The target is an IPExxxVDY family protein from Bacteroidota.

Target sequence: MSAKITLDFVAYSDIAVLAVCAPMRDYRFIWHINNDLQYSFAQEPPFSWFHKKLKADYEFALFTCPNHEDIVILSNRNENVLLVPKLATVDFFIVFTDSADPKEVALWKNTLQKIQGVTLITQLQGKQLDDFQTILSDIEAQETERKKAEKQERKGF

Starting minibinder: MTVEEVIEAYKKKTGIDPAEIFAYQLNYYIKEAIKEHPNSSPEEIVDILMEEHPDYFEFMEENQ

Computed backbone of the complex, before any changes:
């Protein structure tokens, strides 16, 4: 039956991830994507992720686009907390799931790299990609668990 | 209250009709403010948003 189409990063074998170093506010970055690439990315409620080392939940910005549910954009920062600490200079991740088209990925990289303020875009590969996929799997699992809890809408924990 | 009511209040306050390209981010901020301030009027929500996100509103207003 109809399952919610969510990120299932563990199941996809051709996932592609662009790591973007762009020291600008997220709404400016998203504006450039929508303006220059003709998309309609919008901010969703942030996802929460339990940071095992800090033993706390932190919220990270999430952006999605109607009709392009195979592309999601994640912030690497929540003030002083990084989603991927080993990639401390990265500000945003662009995740192409489900049959990532190399031509589309290249178009995004080439177009966004010309934006004033974007200093570097790289595509994650090898161990960096594997480690990132593990984090994405944790995010998806935690998001699913939280959505079940929200449907119960109980007061007074 | 609705996102549209808040946008109308913004337009009355500033004279600016936000371009469609900004609606995706603006609607997000408005929805969050409505949830956090359920007893506020649309006009009060506009004041709260402009105080909380001054850089965004400057960006939006400059890029009409």
């Amino acid at each position: 039956m109809s399952a919610k189409i969510t990120l299932d990063f563990v199941a996809y074998s051709d996932i592609a991830v662009l790591a973007v170093c762009a020291p600008m506010r997220d709404y400016r970055f998203i504006w450039h994507i929508n303006n220059d690439l003709q998309y309609s990315f919008a901010q969703e409620p942030p996802f929460s992720w339990f940071h095992k080392k800090l033993k706390a939940d932190y919220e990270f910005a999430l952006f999605t686009c109607p009709n392009h549910e195979d592309i999601v954009i994640l912030s690497n920062r929540n003030e002083n907390v990084l989603l991927v600490p080993k990639l401390a200079t990265v500000d945003f991740f662009i995740v192409f799931t489900d049959s990532a088209d190399p031509k589309e990925v290249a178009l995004w990289k080439n177009t966004l790299q010309k934006i004033q303020g974007v200093t570097l875009i790289t595509q994650l590969q090898g161990k960096q990609l594997d480690d990132f996929q593990t984090i994405l799997s944790d995010i998806e699992a935690q998001e699913t668990e939280r959505k079940k809890a929200e449907k119960q809408e109980r007061k007074g924990f | 209250m609705t996102v549209e009511e808040v946008i109308e209040a913004y337009k009355k306050k500033t004279g600016i009709d936000p371009a469609e390209i900004f609606a995706y981010q603006l609607n997000y901020y408005i929805k969050e403010a409505i949830k956090e301030h359920p007893n506020s009027s649309p006009e009060e929500i506009v004041d709260i948003l402009m105080e909380e996100h001054p850089d965004y509103f400057e960006f939006m207003e400059e890029n009409q």

All structures and binding outcomes described here are computed predictions, and none comes from an experiment.

The first variant carries the swap Y28V in the binder's second helix, where the tyrosine rests against target Q43 and E44. The swap is predicted to be deleterious, and the starting design remains the template, the best design so far. The variant cannot be placed reliably on the target. Valine is probably too short to cover the surface that the ring reaches.

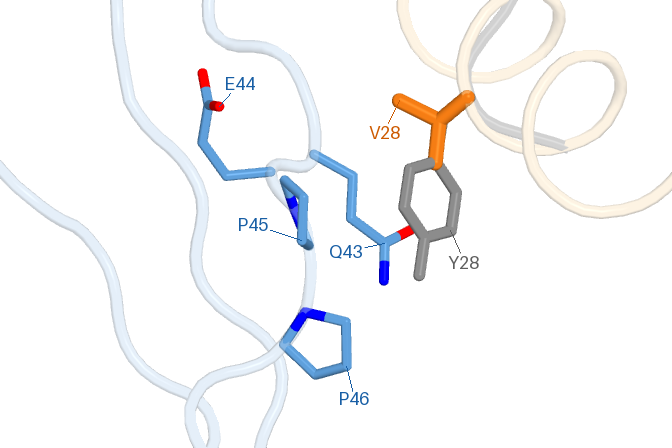
Y28V overlaid on the template's pose, with the old side chain gray, the new one orange and target Q43, E44, P45 and P46 blue. Throughout, dashed lines are the polar contacts of just the one model drawn; the text goes by what most predictions agree on, which may be fewer bonds.

A23L enlarges a residue of the same helix that has no persistent contact with the target. The result is a large predicted gain, and this variant becomes the template. L23 makes no lasting contact either, but binder D55 now lies against target Y27 and hydrogen-bonds to it, while binder Y56 loses its backbone hydrogen bond to that residue. The benefit seems indirect, perhaps arising from better packing within the binder.

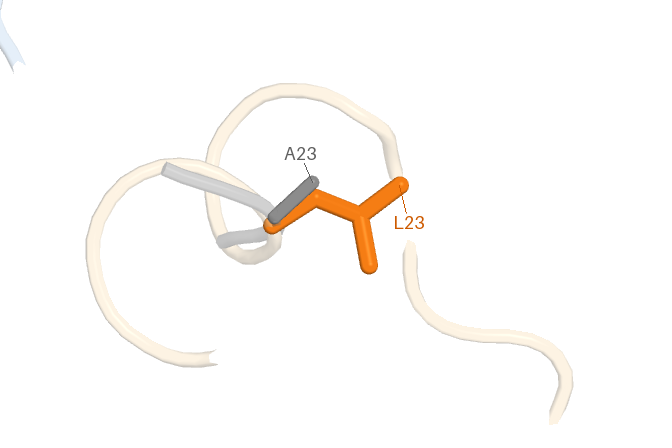
A23L, with no target residue near enough to show.

I21M/Y24F/D55Y alters both helices of the binding face. Binder I21 sits against target W31, N34 and N35; Y24 covers target S40 and A42, hydrogen-bonding to the serine; and D55, in the fourth helix, engages target Y27 and forms a salt bridge with target R25. The variant is expected to be a weaker binder. M21 and F24 keep the packing, but the bond to S40 is gone, and Y55 merely leans on R25. Lost polar contacts may contribute, although no single swap can be blamed.

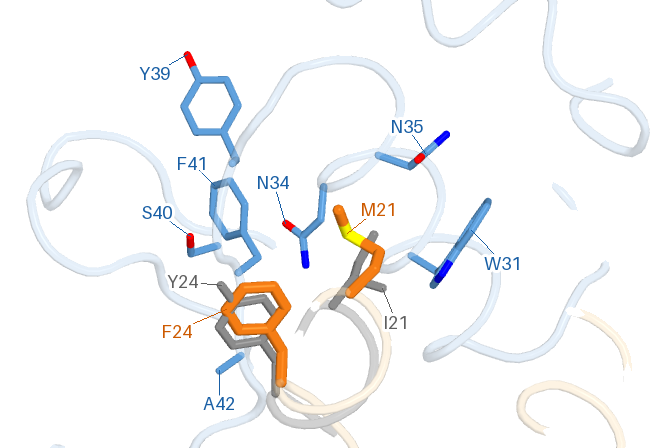
Y24F and I21M near target W31, N34, N35, S40 and A42.

F22D puts a carboxylate in place of a second-helix ring that meets target W31. A large loss is predicted. D22 still touches W31, but binder I21 gives up its packing on target W31, N34 and N35. New contacts, including backbone hydrogen bonds from I21 to W31 and from binder Y56 to target Y27, do not compensate. A small charged group is probably a poor partner for the indole and unsettles the neighboring packing.

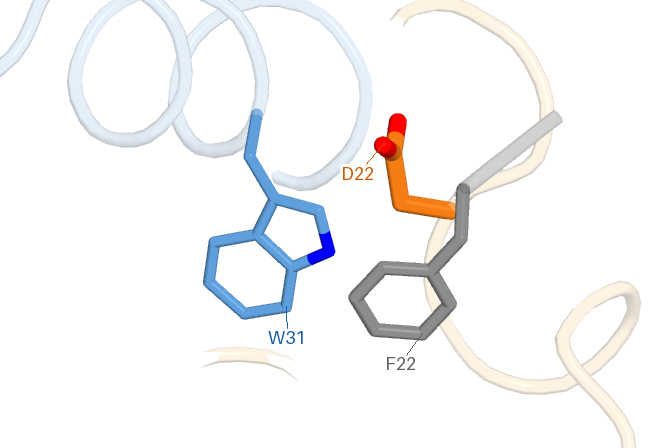
F22D beside target W31.

F22Y/Y28L/F59L changes three binder aromatics: F22 on target W31, Y28 on target Q43 and E44, and F59, which reaches from the fourth helix to target Y27, R28 and W31. Together the swaps are expected to reduce affinity sharply. No dependable bound arrangement emerges. Leucine keeps hydrophobic character but lacks a flat face, which may matter here, as may the added hydroxyl at position 22.

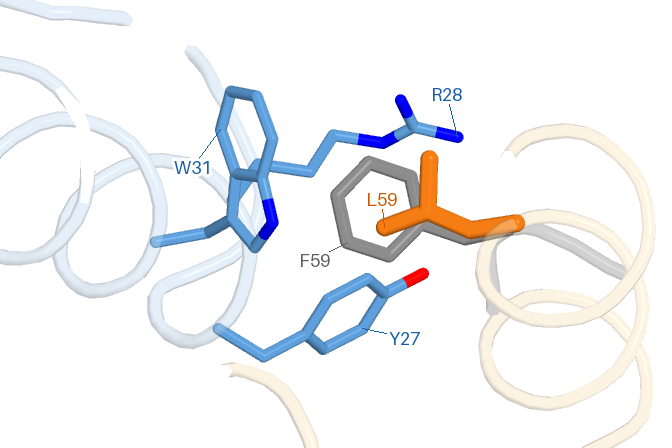
F59L superimposed on the template's pose, with target Y27, R28 and W31.

In F22P/Y28F/D55S, the residues replaced are the binder's partners for target W31, for Q43 and E44, and for R25 and Y27, respectively. The combination is predicted to be strongly deleterious, and its position on the target is uncertain. Proline is a plausible cause because it interrupts helical hydrogen bonding, but its effect cannot be separated from the others.

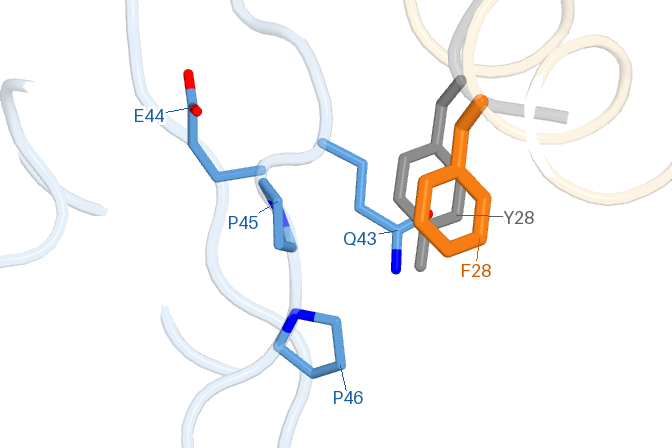
Y28F with target Q43, E44, P45 and P46.

A33I/D55E/N63R lengthens the acid that engages target R25 and Y27, and replaces binder A33 in the second helix and N63 in the fourth, neither in regular contact with the target. This variant is expected to be a much weaker binder. It yields no trustworthy complex, so there are no contacts from which to read a cause.

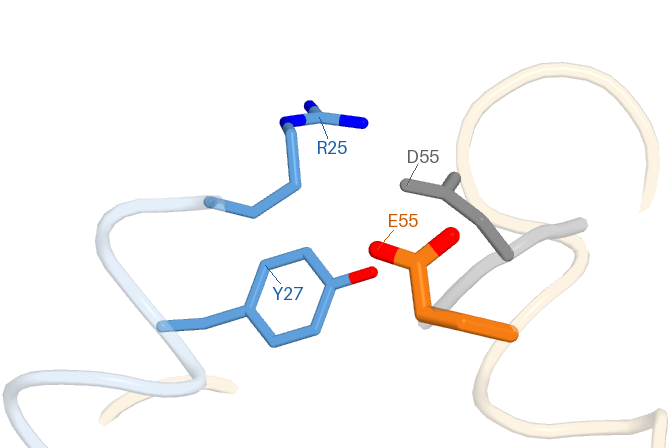
D55E placed on the template's pose, near target R25 and Y27.

Y56W widens a ring in the fourth helix that lies against target Y27. The predicted loss is large. W56 still meets Y27, but the adjacent binder residue, D55, loses both its hydrogen bond and its packing there. The bulkier indole may disturb a close fit around the target tyrosine.

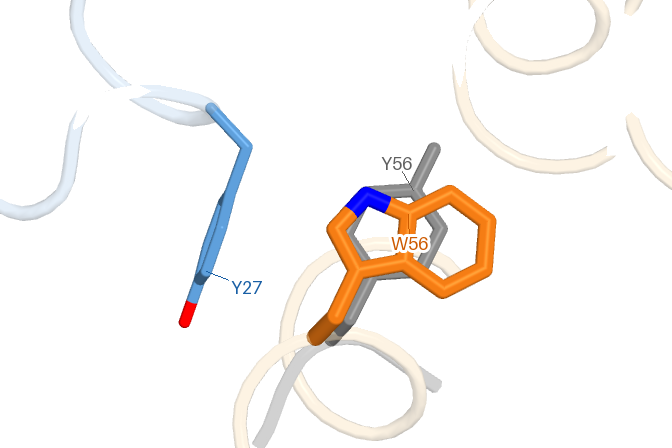
Y56W next to target Y27.

D55A removes the carboxylate from the binder residue that pairs with target R25 and hydrogen-bonds to target Y27. The swap is predicted to be neutral, and the template keeps D55. Alanine only grazes those two residues, which suggests that the polar contacts bring little net benefit, as often happens when charged groups must shed water to pair. It also suggests that the lost D55 contacts alone do not explain the result for Y56W.

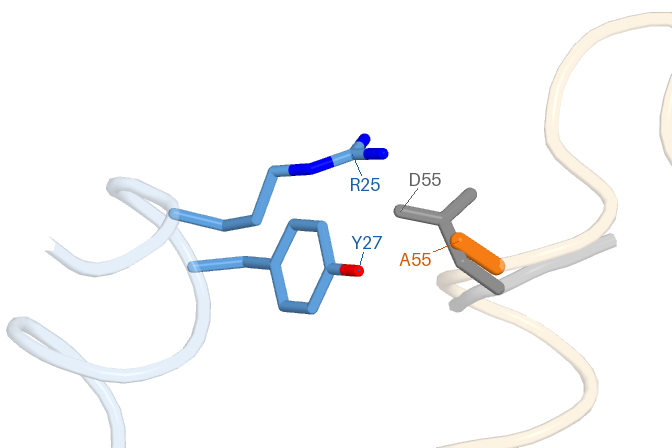
D55A facing target R25 and Y27.

F22W/Q25Y/Y56S replaces binder F22 on target W31, Y56 on target Y27, and Q25, a second-helix residue that touches target Y27 and hydrogen-bonds to target Q43. Affinity is expected to fall steeply. No binding mode can be assigned with confidence. Crowding by the two larger side chains and removal of the ring at 56 are both possible reasons.

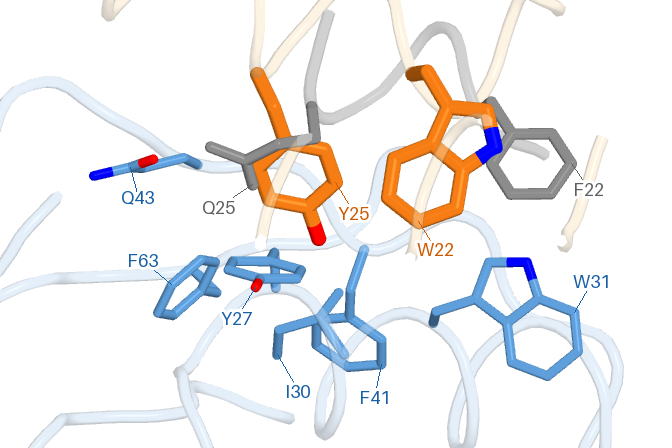
Q25Y and F22W among target Y27, I30, W31, F41, Q43 and F63.

Y24K/D55Q/F59L affects the binder's contacts with target S40 and A42 through Y24, with R25 and Y27 through D55, and with Y27, R28 and W31 through F59. It brings a large predicted loss and leaves the docking unresolved. Since position 55 tolerates alanine, suspicion falls more on the new positive charge at 24 or the missing ring at 59.

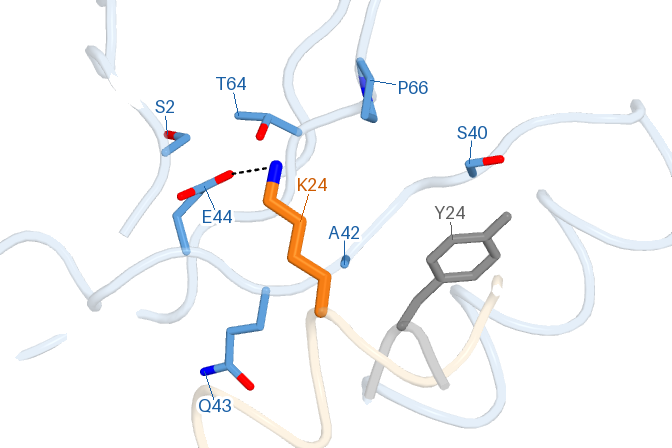
Y24K with nearby target residues, including S40, A42, Q43 and E44.

Y24G/N27S shrinks two residues of the second helix: Y24, which covers target S40 and A42 and hydrogen-bonds to S40, and N27, which has no consistent target partner. The pair is predicted to be beneficial and joins A23L in the template. G24 only brushes A42, and S27 has no stable contact. At target Y27, binder Y56 regains its backbone hydrogen bond while D55 loses its packing. The tyrosine at 24 is evidently dispensable in this setting. Its removal may let the helices settle differently, but either swap could be responsible.

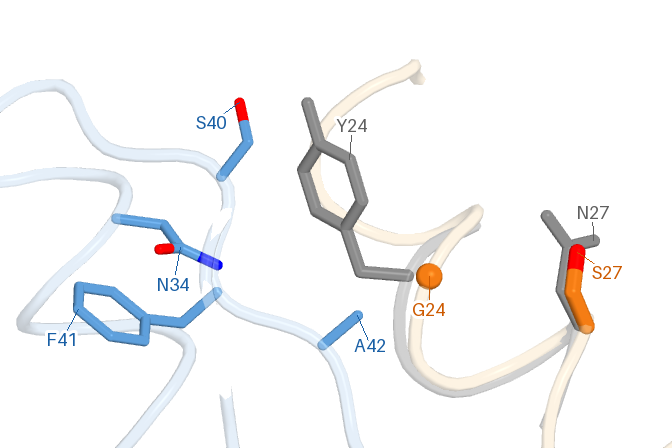
Y24G and N27S opposite target N34, S40, F41 and A42.

D17E/M50L/P54G changes binder residues in a loop, the third helix and the fourth helix, respectively, none in sustained contact with the target. The swaps are expected to enhance affinity, and all three pass into the template. The new residues form no lasting contacts either, although binder D55 again lies against target Y27 and the backbone bond from Y56 disappears. These shifts do not explain the predicted gain, which may come from the binder's own conformation.

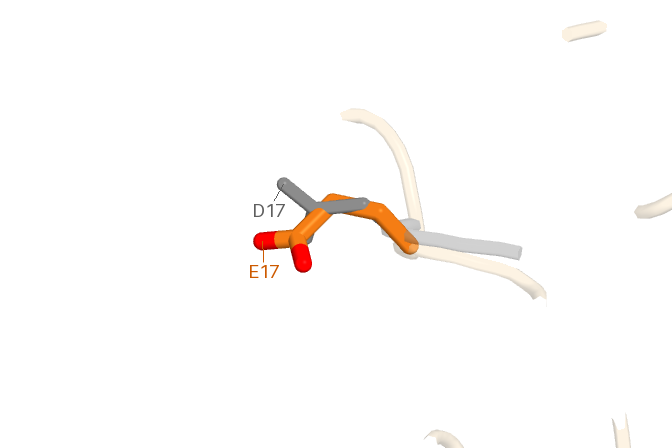
D17E, with no target residue within drawing distance.

I21L moves the branch point of the side chain that sits against target W31, N34 and N35. A loss is predicted, so isoleucine stays. L21 retains the two asparagines but no longer meets W31, which binder N63 now touches instead. The shape of isoleucine seems to suit this spot in a way that equal size and hydrophobicity do not reproduce.

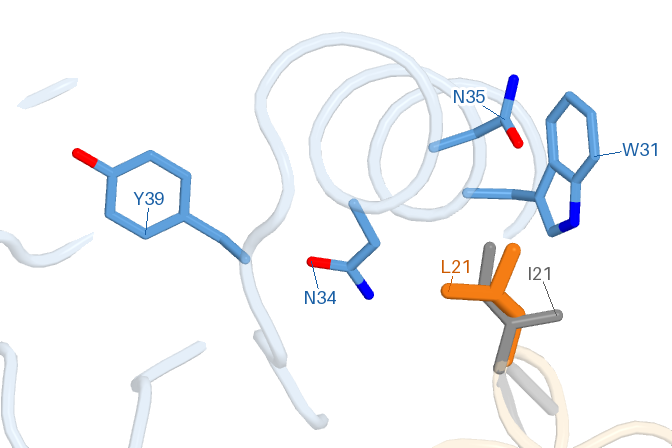
I21L alongside target W31, N34, N35 and Y39.

I21Y/Y29V/F59Q replaces that same isoleucine, together with binder Y29, which skims target Y27 from the second helix, and F59, which lies on target Y27, R28 and W31. The variant is expected to be a far weaker binder, and no reliable complex is obtained. Two partners of W31 change at once, one becoming bulkier and the other polar, which probably spoils the packing around it.

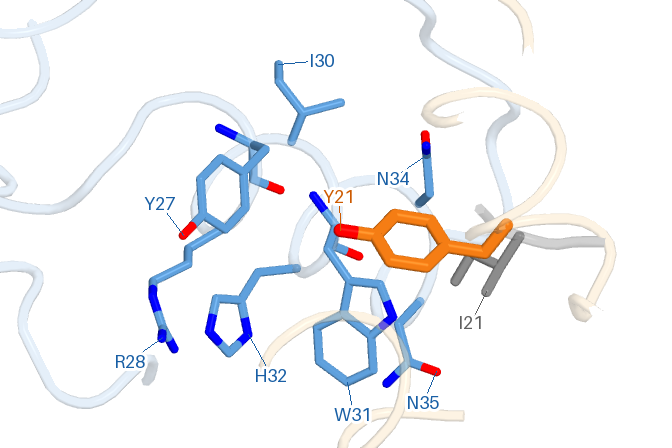
I21Y overlaid on the template's pose, with target residues including W31, N34 and N35.

Y28V/Y29W/F59N removes the binder rings that meet target Q43 and E44 and target Y27, R28 and W31, while enlarging the lightly engaged Y29. These swaps are predicted to be highly deleterious, and the template is unchanged. The bound geometry is again uncertain. Y28V alone carries a predicted loss in the starting design, and a small polar residue at 59 may add to it.

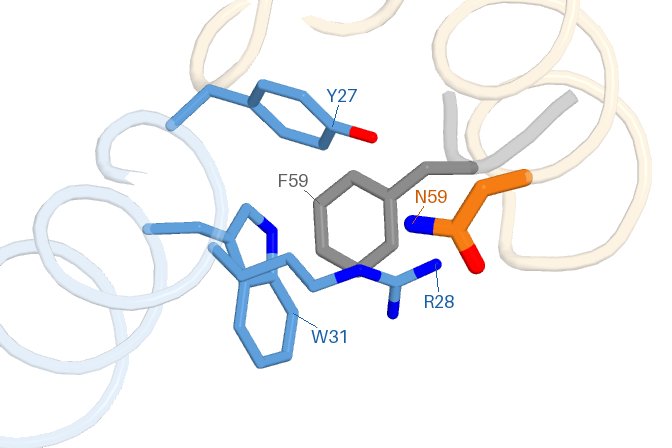
F59N set onto the template's pose, with target Y27, R28 and W31.

The best design overall is therefore the template carrying D17E/A23L/Y24G/N27S/M50L/P54G. Its interface is modelled with confidence, and it is expected to be a much stronger binder than the starting design.

Final sequence: MTVEEVIEAYKKKTGIEPAEIFLGQLSYYIKEAIKEHPNSSPEEIVDILLEEHGDYFEFMEENQ

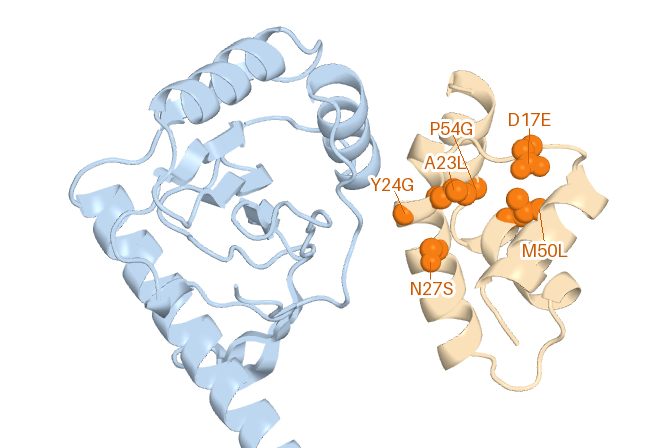
The final complex, with the target pale blue, the binder pale orange and the side chains that differ from the start as orange spheres.

The predictions favor a binder that surrounds target Y27 and W31 with closely fitted, mostly hydrophobic side chains from its second and fourth helices. That means isoleucine at 21 and phenylalanine at 22 against W31, tyrosine at 56 against Y27, and phenylalanine at 59 spanning both along with target R28. Glutamine at 25 links target Y27 to Q43, and tyrosine at 28 extends the interface over Q43 and E44. The preferences at 25 and 59 are less certain, because those positions change only alongside others. Binder D55 pairs with target R25, yet alanine serves about as well, and position 24 can do without a side chain, at least together with N27S.

The swaps to avoid are leucine at 21, aspartate at 22, valine at 28, tryptophan at 56, and combinations that strip several rings from the interface. Every predicted gain leaves the central side chains intact and comes from positions at the edge of the interface or outside it, most clearly leucine at 23.